Client: The site on my target, a bacterial protein with a polymerase nucleotidyl transferase domain, sets acidic side chains beside exposed aromatic and aliphatic ones. How can a nanobody cover the greasy parts while still giving the charges polar partners?

The target sequence is MKSEELNVFRKLLAPIFRQKNVIKVVLFGSASRGSLTKKSDLDLMIIKETPKRFFDRYEEFDEIHALIKNRAIDILIYTPEELKNMSHRPFIKRILKEGKSIYEH

The starting nanobody is DVQLVESGGGLVQPGGSLRLSCAASGRTFSDYLMGWFRQAPGKAREFVVAITRRIPLNDAVSLEGRFTISRDNAKNTVYLQINSLRPEDTAVYYCASRPQRPLSGPHKPEEYDYWGQGTLVTVSS

The two are predicted to dock like this:
Amino acid sequence: MKSEELNVFRKLLAPIFRQKNVIKVVLFGSASRGSLTKKSDLDLMIIKETPKRFFDRYEEFDEIHALIKNRAIDILIYTPEELKNMSHRPFIKRILKEGKSIYEH
Amino acid sequence: DVQLVESGGGLVQPGGSLRLSCAASGRTFSDYLMGWFRQAPGKAREFVVAITRRIPLNDAVSLEGRFTISRDNAKNTVYLQINSLRPEDTAVYYCASRPQRPLSGPHKPEEYDYWGQGTLVTVSS
């Protein structure tokens, strides 16, 4: 991904992540590997403390879809403990190895 | 219309493994969120796992450690790998599809527009 394009997303999304007390966001998939186009999906792993069940977390971040209108957005939302417990899974290993941090508090 | 056909069910021993397949026909497969559900006799239909166009939606603490979803967009097929099978996994397994937006509610069967007929998995006790 070109760093100019990445910085646009960082600036656009950071206020949302700050307001919601997000710990870290990792961009992964084709966008992290320098293939970002105007039509590419935006694959985000959001790390946040929350008591909500895994699938109840998504509504809190629905406003990202309103802010980024011309892309499909895929979101995973994990707590730090959950991510640690899944660190051996191949999909998670790939995200942690190849992903690019776009937000960190 | 989208049509979904599951296959790969059967009788297995505890500790065994199965790979279920869901072949999709009709509209472009890659535009849909795909999910697996199961229904044991006398029980409500239960969410198992889902995958967006690109990423699996895995819960860290549930049965998803034994259940791995994947998709092959070139073959319009979704797979469910089930490992370390237990008698309580005995159920009819259903493939289902829904539009990817909004992302909320992938565990809710009412959010899914198309359903397969199901494939039976029986784990001997």

Consultant: It starts with CDR2 spanning both kinds of surface and CDR3 alongside. Every structure and change in binding here is a computed prediction, with no lab measurement behind it. Numbering runs sequentially along each chain, without an antibody scheme. Each step is compared with the current lead, initially your starting nanobody.

Client: Binder P106, in CDR3, rests against target F55. Does P106K leave predicted binding unchanged?

Consultant: No, it falls sharply, and the variant has no reliable pose from which to read contacts. A charged, flexible lysine is probably a poor partner for that exposed aromatic ring.

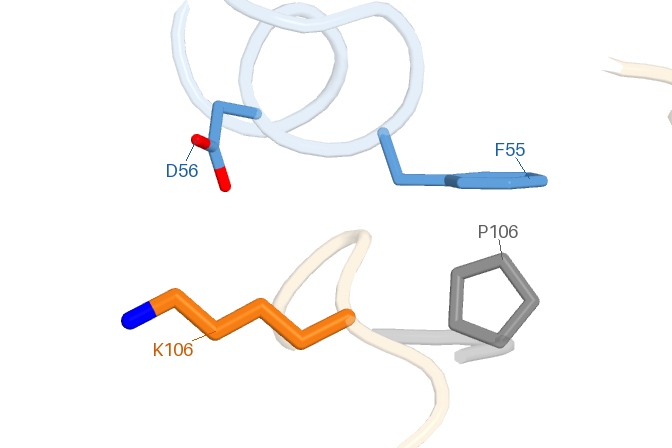
P106K is overlaid on the lead's pose near target F55 and D56, with the old side chain gray, the new one orange and target residues blue. Each close-up shows one of several predicted models, with close polar atoms joined by dashes; the text counts only contacts that most of the models share.

Client: Binder N58, in CDR2, makes a backbone hydrogen bond to target Y78. After N58R, how well is the nanobody expected to bind?

Consultant: Probably less well than before, and its placement is uncertain. A backbone bond needs no particular side chain, so the trouble may be arginine's positive charge near target R89.

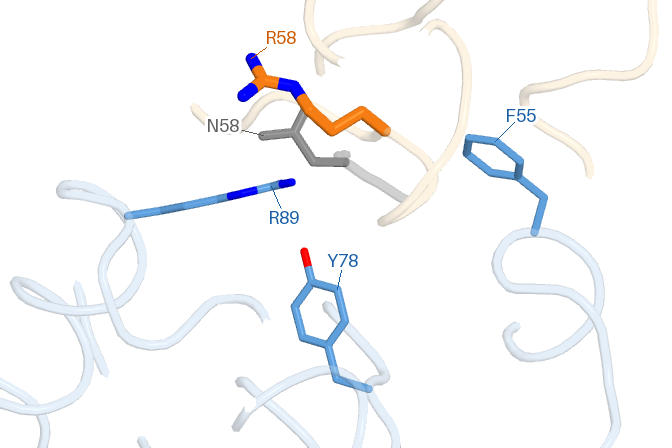
N58R is shown with target F55, Y78 and R89.

Client: Binder T52, also in CDR2, touches target D74 and hydrogen bonds to it. Does T52H lose or gain predicted affinity against the current lead?

Consultant: It loses affinity in the prediction, with no dependable pose. Histidine can donate a hydrogen bond too, but its ring may not fit where threonine's compact hydroxyl meets the carboxylate.

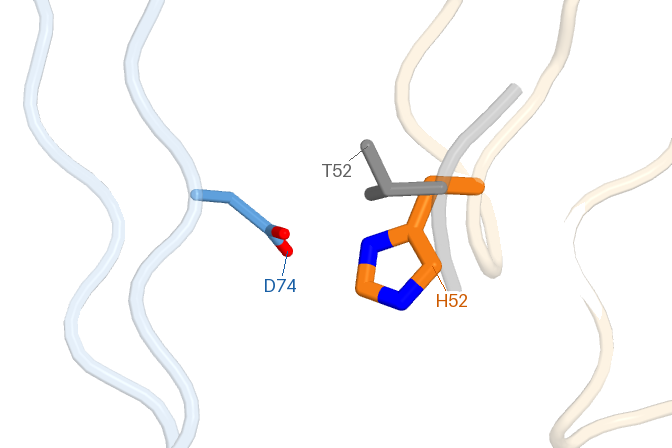
T52H is shown with target D74.

Client: In CDR2, binder P56 lies against target F91, and binder L57 against target F55. Would ordering P56G/L57F give me a better binder?

Consultant: No, a much worse one is predicted, and its contacts cannot be read. Glycine may loosen the loop, or phenylalanine may crowd it; the pair doesn't tell us which.

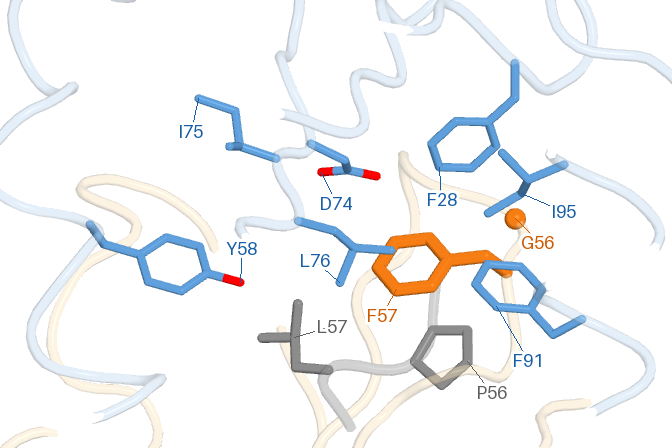
P56G/L57F is overlaid on the lead's pose among target F28, Y58, L76 and F91.

Client: Binder I55, in CDR2, nestles among target F28, D74, L76 and F91. What is the expected binding outcome of I55G?

Consultant: Probably greatly diminished binding, with no settled pose. Removing the branched hydrocarbon would leave a largely hydrophobic pocket unfilled.

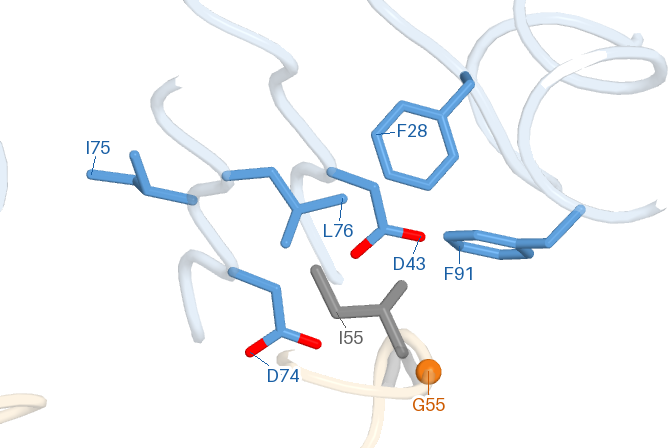
I55G is overlaid on the lead's pose beside target F28, D74, L76 and F91.

Client: Binder T52 bonds to target D74, while binder R101, in CDR3, hydrogen bonds to the backbone of target R71. Does T52S/R101Y leave predicted binding unchanged?

Consultant: No, it goes down, and the new contacts are uncertain. Serine keeps the hydroxyl but drops a methyl group, while tyrosine lacks arginine's flexible reach. Either could matter.

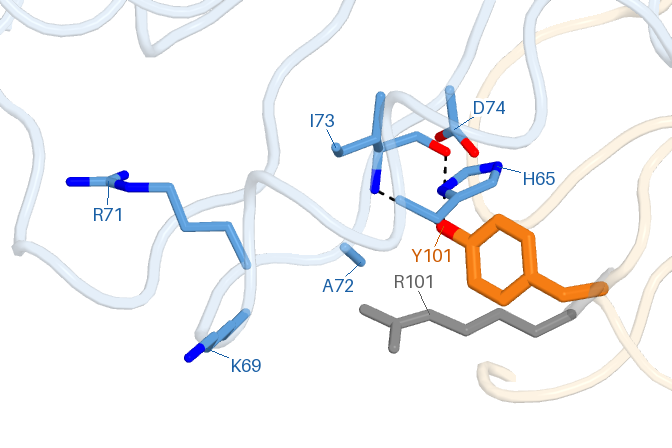
The R101Y mutation is shown with target H65, K69, R71 and D74.

Client: Binder H107, in CDR3, leans on target F55. After T52S/H107Y, which also alters the partner of target D74, how well should it bind?

Consultant: Probably less well than before, with no trustworthy pose. Both serine variants fall behind, which casts suspicion on T52S, but neither isolates it.

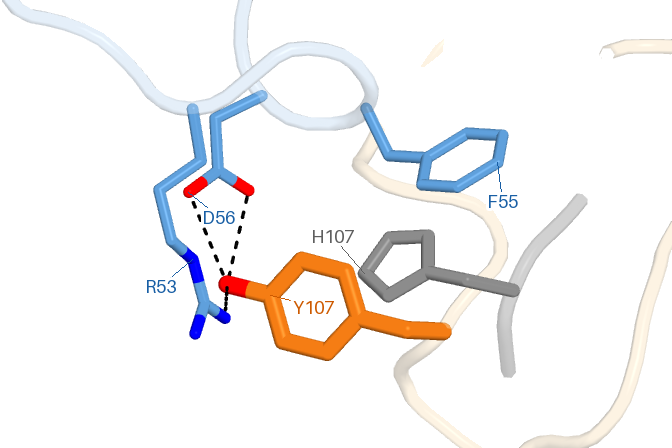
The H107Y mutation is shown with target R53, F55 and D56.

Client: Binder R53, in CDR2, forms a salt bridge with target D41, and binder L57 touches target F55. Does R53L/L57I lose or gain predicted affinity?

Consultant: It loses predicted affinity, and no clear binding arrangement emerges. Leucine cannot form that salt bridge, and isoleucine branches closer to the backbone than leucine does. Their effects can't be separated here.

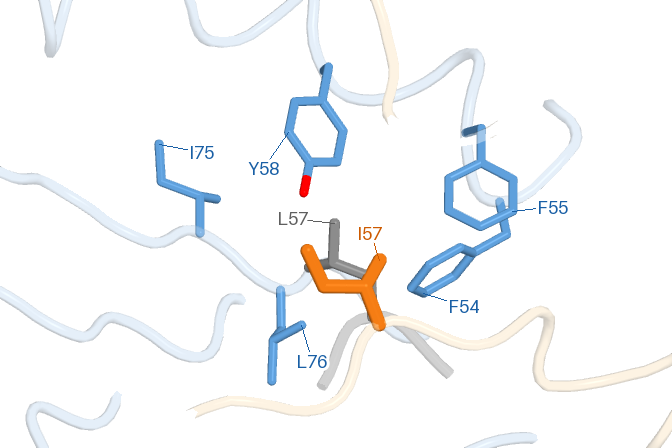
The L57I mutation is shown with target F54, F55, Y58 and L76.

Client: Binder I55 fills the pocket by target F28, and binder D59, in CDR2, sits against target F54. Would ordering I55S/D59S give me a better binder?

Consultant: No, a worse one by prediction, without a reliable pose. Serine seems too small and polar for the pocket, though D59S may contribute. The drop is milder than with I55G, which the contacts don't explain.

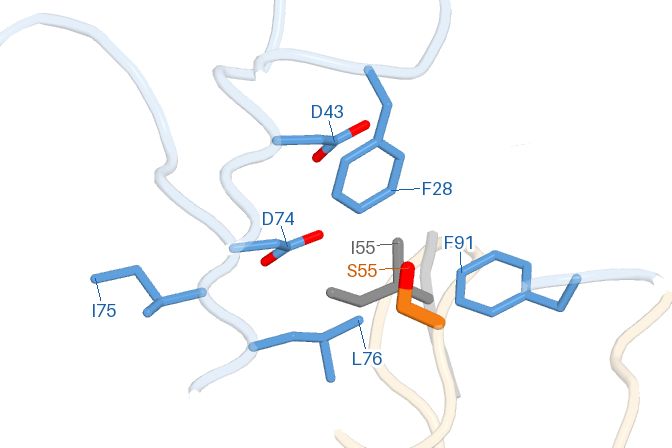
The I55S mutation is overlaid on the lead's pose beside target F28, D74, L76 and F91.

Client: What is the expected outcome of D59I alone, at that same contact with target F54?

Consultant: Probably severely diminished binding, with the nanobody's position unresolved. Isoleucine looks a natural neighbour for phenylalanine, so the known contact doesn't explain this. Aspartate might support the loop's shape or complement nearby target R89.

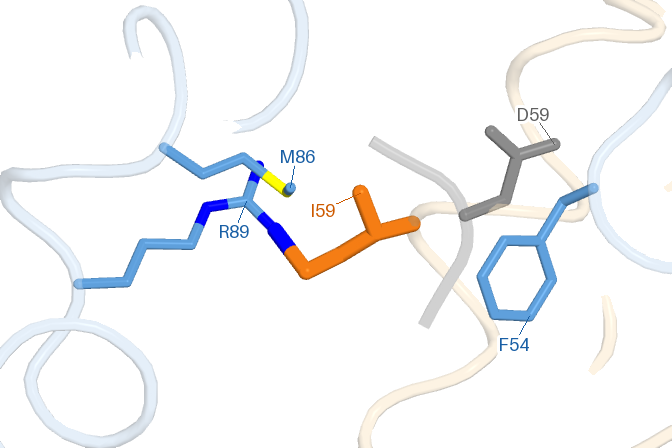
D59I is shown with target F54, M86 and R89.

Client: Binder H107 touches target F55, whereas binder E111, also in CDR3, has no consistent target contact. Does H107N/E111Y leave predicted binding unchanged?

Consultant: No, it declines, and the pose is unreliable. Asparagine gives up a ring against target F55, although an indirect effect of E111Y on the loop is also possible.

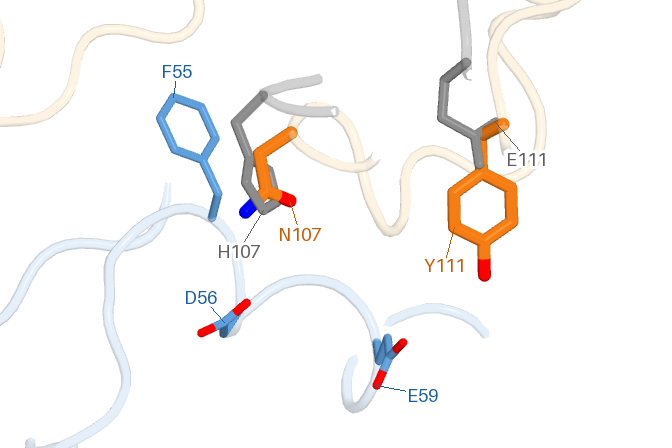
H107N/E111Y is shown with target F55, D56 and E59.

Client: Binder R54, in CDR2, lies against target D41 and forms salt bridges with it and target D43. After R54H/H107M, which also replaces the ring on target F55, how well should it bind?

Consultant: Probably less well than before, with no contacts I can trust. Histidine is shorter than arginine and mostly neutral, so it would struggle to bridge those aspartates. H107M may share the blame.

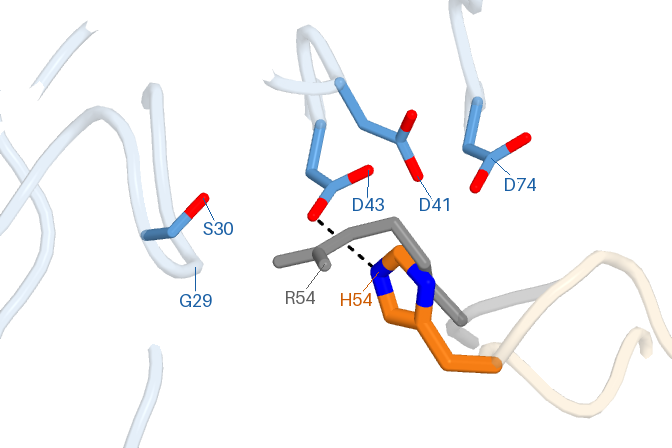
The R54H mutation is shown with target D41, D43 and D74.

Client: In CDR3, binder Q100 hydrogen bonds to target D74, and binder E110 makes no lasting contact. Does Q100M/E110K lose or gain predicted affinity?

Consultant: It is predicted to lose affinity, and its placement is doubtful. Methionine cannot donate that hydrogen bond, but the accompanying charge reversal prevents a clean explanation.

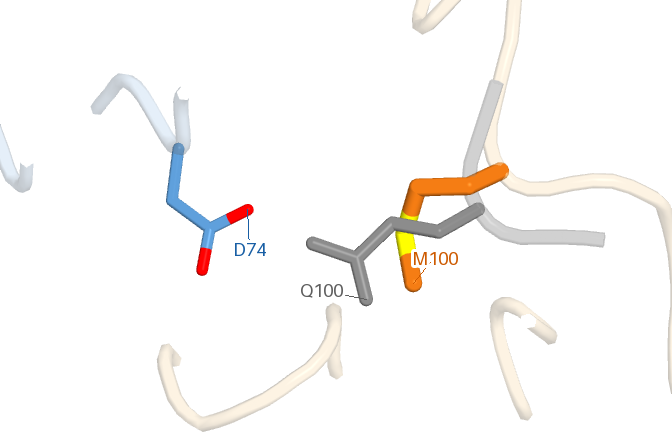
The Q100M mutation is shown with target D74.

Client: Would ordering Q100M/H107N, changing those partners of target D74 and F55 together, give me a better binder?

Consultant: No, the prediction is a worse binder, with no firm pose. It gives up both a donor and a ring. Each mutation has now fared poorly in two pairings, but neither has appeared alone.

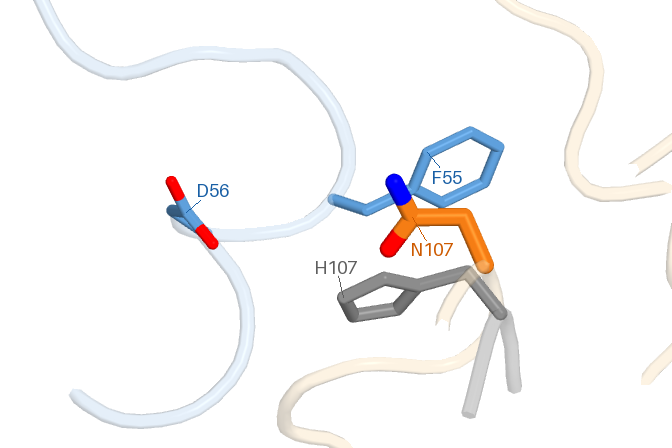
The H107N mutation is shown with target F55 and D56.

Client: Back at binder I55, among target F28, D74, L76 and F91, what is the expected outcome of I55K?

Consultant: Probably much diminished binding, and no convincing pose. Lysine could in principle pair with target D74, but it brings charge into mostly greasy surroundings. With glycine and serine, it suggests that this pocket needs nonpolar bulk.

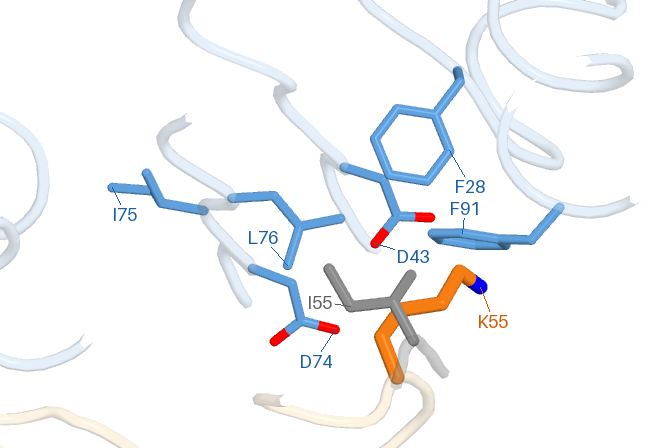
I55K is overlaid on the lead's pose beside target F28, D74, L76 and F91.

Client: Binder N58 has that backbone bond to target Y78. Does N58M leave predicted binding unchanged?

Consultant: No, it goes up, so N58M becomes the current lead. The backbone bond survives, and methionine reaches target F91 and I92. Elsewhere, binder R101 gains a hydrogen bond to target H65, while binder Q100 loses its bond to target D74. Unlike arginine, methionine adds reach without charge, which probably suits those hydrophobic neighbours.

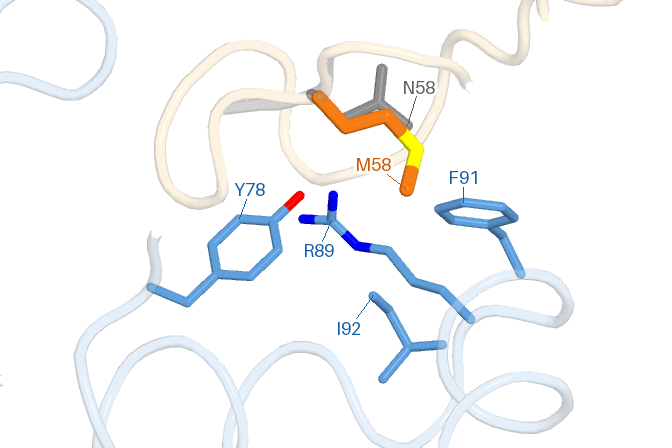
N58M is shown with target Y78, R89, F91 and I92.

Client: Binder P106 still rests on target F55. After adding P106F to the current lead, how well should it bind?

Consultant: Probably better than before, and the lead now carries N58M/P106F. The new ring meets target F54, F55 and Y58. Binder L103 gains contact with target H65, and binder S104 touches target Y58 and makes a backbone hydrogen bond to target D62. Binder L57 loses contact with target F55. Phenylalanine appears to complete an aromatic cluster, which lysine could not do.

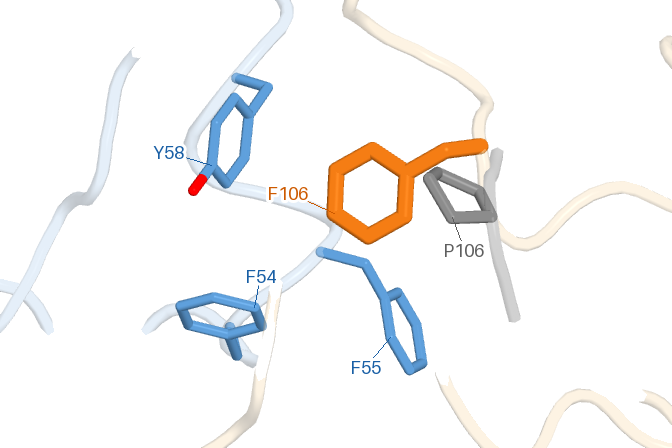
P106F is shown with target F54, F55 and Y58.

Client: Binder M58 keeps the backbone bond to target Y78, and binder P102, in CDR3, only grazes target D62. Does M58H/P102Y lose or gain predicted affinity against the current lead?

Consultant: It gains predicted affinity, and both mutations are kept. Histidine preserves the backbone bond, and tyrosine lies against target D62 and H65. Binder Q100 regains its bond to target D74, while binder A60 loses a backbone hydrogen bond to target R89. Tyrosine's broader contact is a plausible reason, but neither mutation can be credited alone.

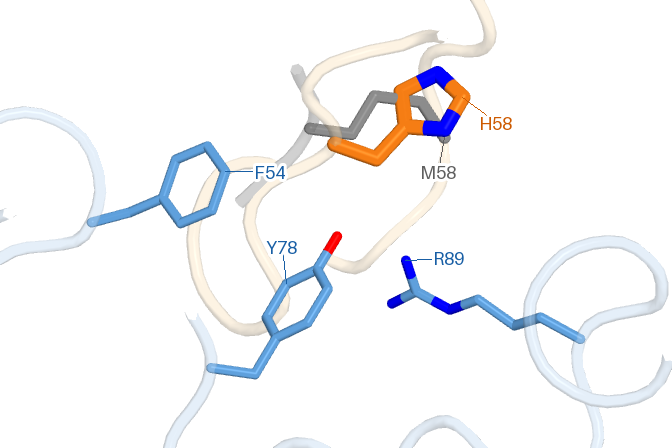
The M58H mutation is shown with target F54, Y78 and R89.

Client: Which design comes out best overall?

Consultant: That one, which is N58H/P102Y/P106F relative to the start. It is predicted to bind far better than the starting nanobody, with a confidently modelled interface.

Its sequence is DVQLVESGGGLVQPGGSLRLSCAASGRTFSDYLMGWFRQAPGKAREFVVAITRRIPLHDAVSLEGRFTISRDNAKNTVYLQINSLRPEDTAVYYCASRPQRYLSGFHKPEEYDYWGQGTLVTVSS

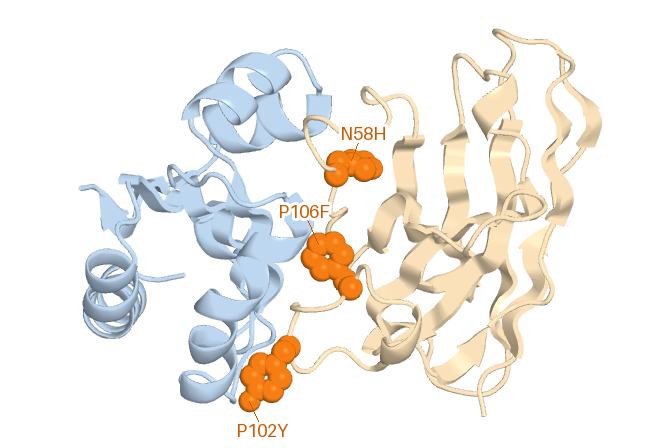
The whole final complex has the target in pale blue, the binder in pale orange and the side chains that differ from the start as orange spheres.

Client: So what does this target want from a binder?

Consultant: The predictions favor nonpolar bulk on its hydrophobic patches and polar partners for its aspartates. Binder I55 fills the pocket by target F28, L76 and F91, with binder P56 beside it. Binder F106 meets the aromatic cluster of target F54, F55 and Y58, flanked by binder F47, L57 and H107. Binder R54 forms salt bridges with target D41, D43 and D74, and binder T52 and Q100 hydrogen bond to that last aspartate.

Binder position 58 bonds to target Y78 through its backbone and accepts methionine or, alongside P102Y, histidine. Binder Y102, L103 and S104 cover the helix carrying target D62 and H65. The evidence for residues changed only in pairs, or never changed, is weaker.

The predictions argue against shrinking or charging binder I55, and against lysine at binder 106, arginine at 58, histidine at 52 and isoleucine at 59. What they favor is keeping CDR2's pocket-filling and aspartate-binding residues while extending uncharged contact around them, especially with an aromatic ring at binder position 106.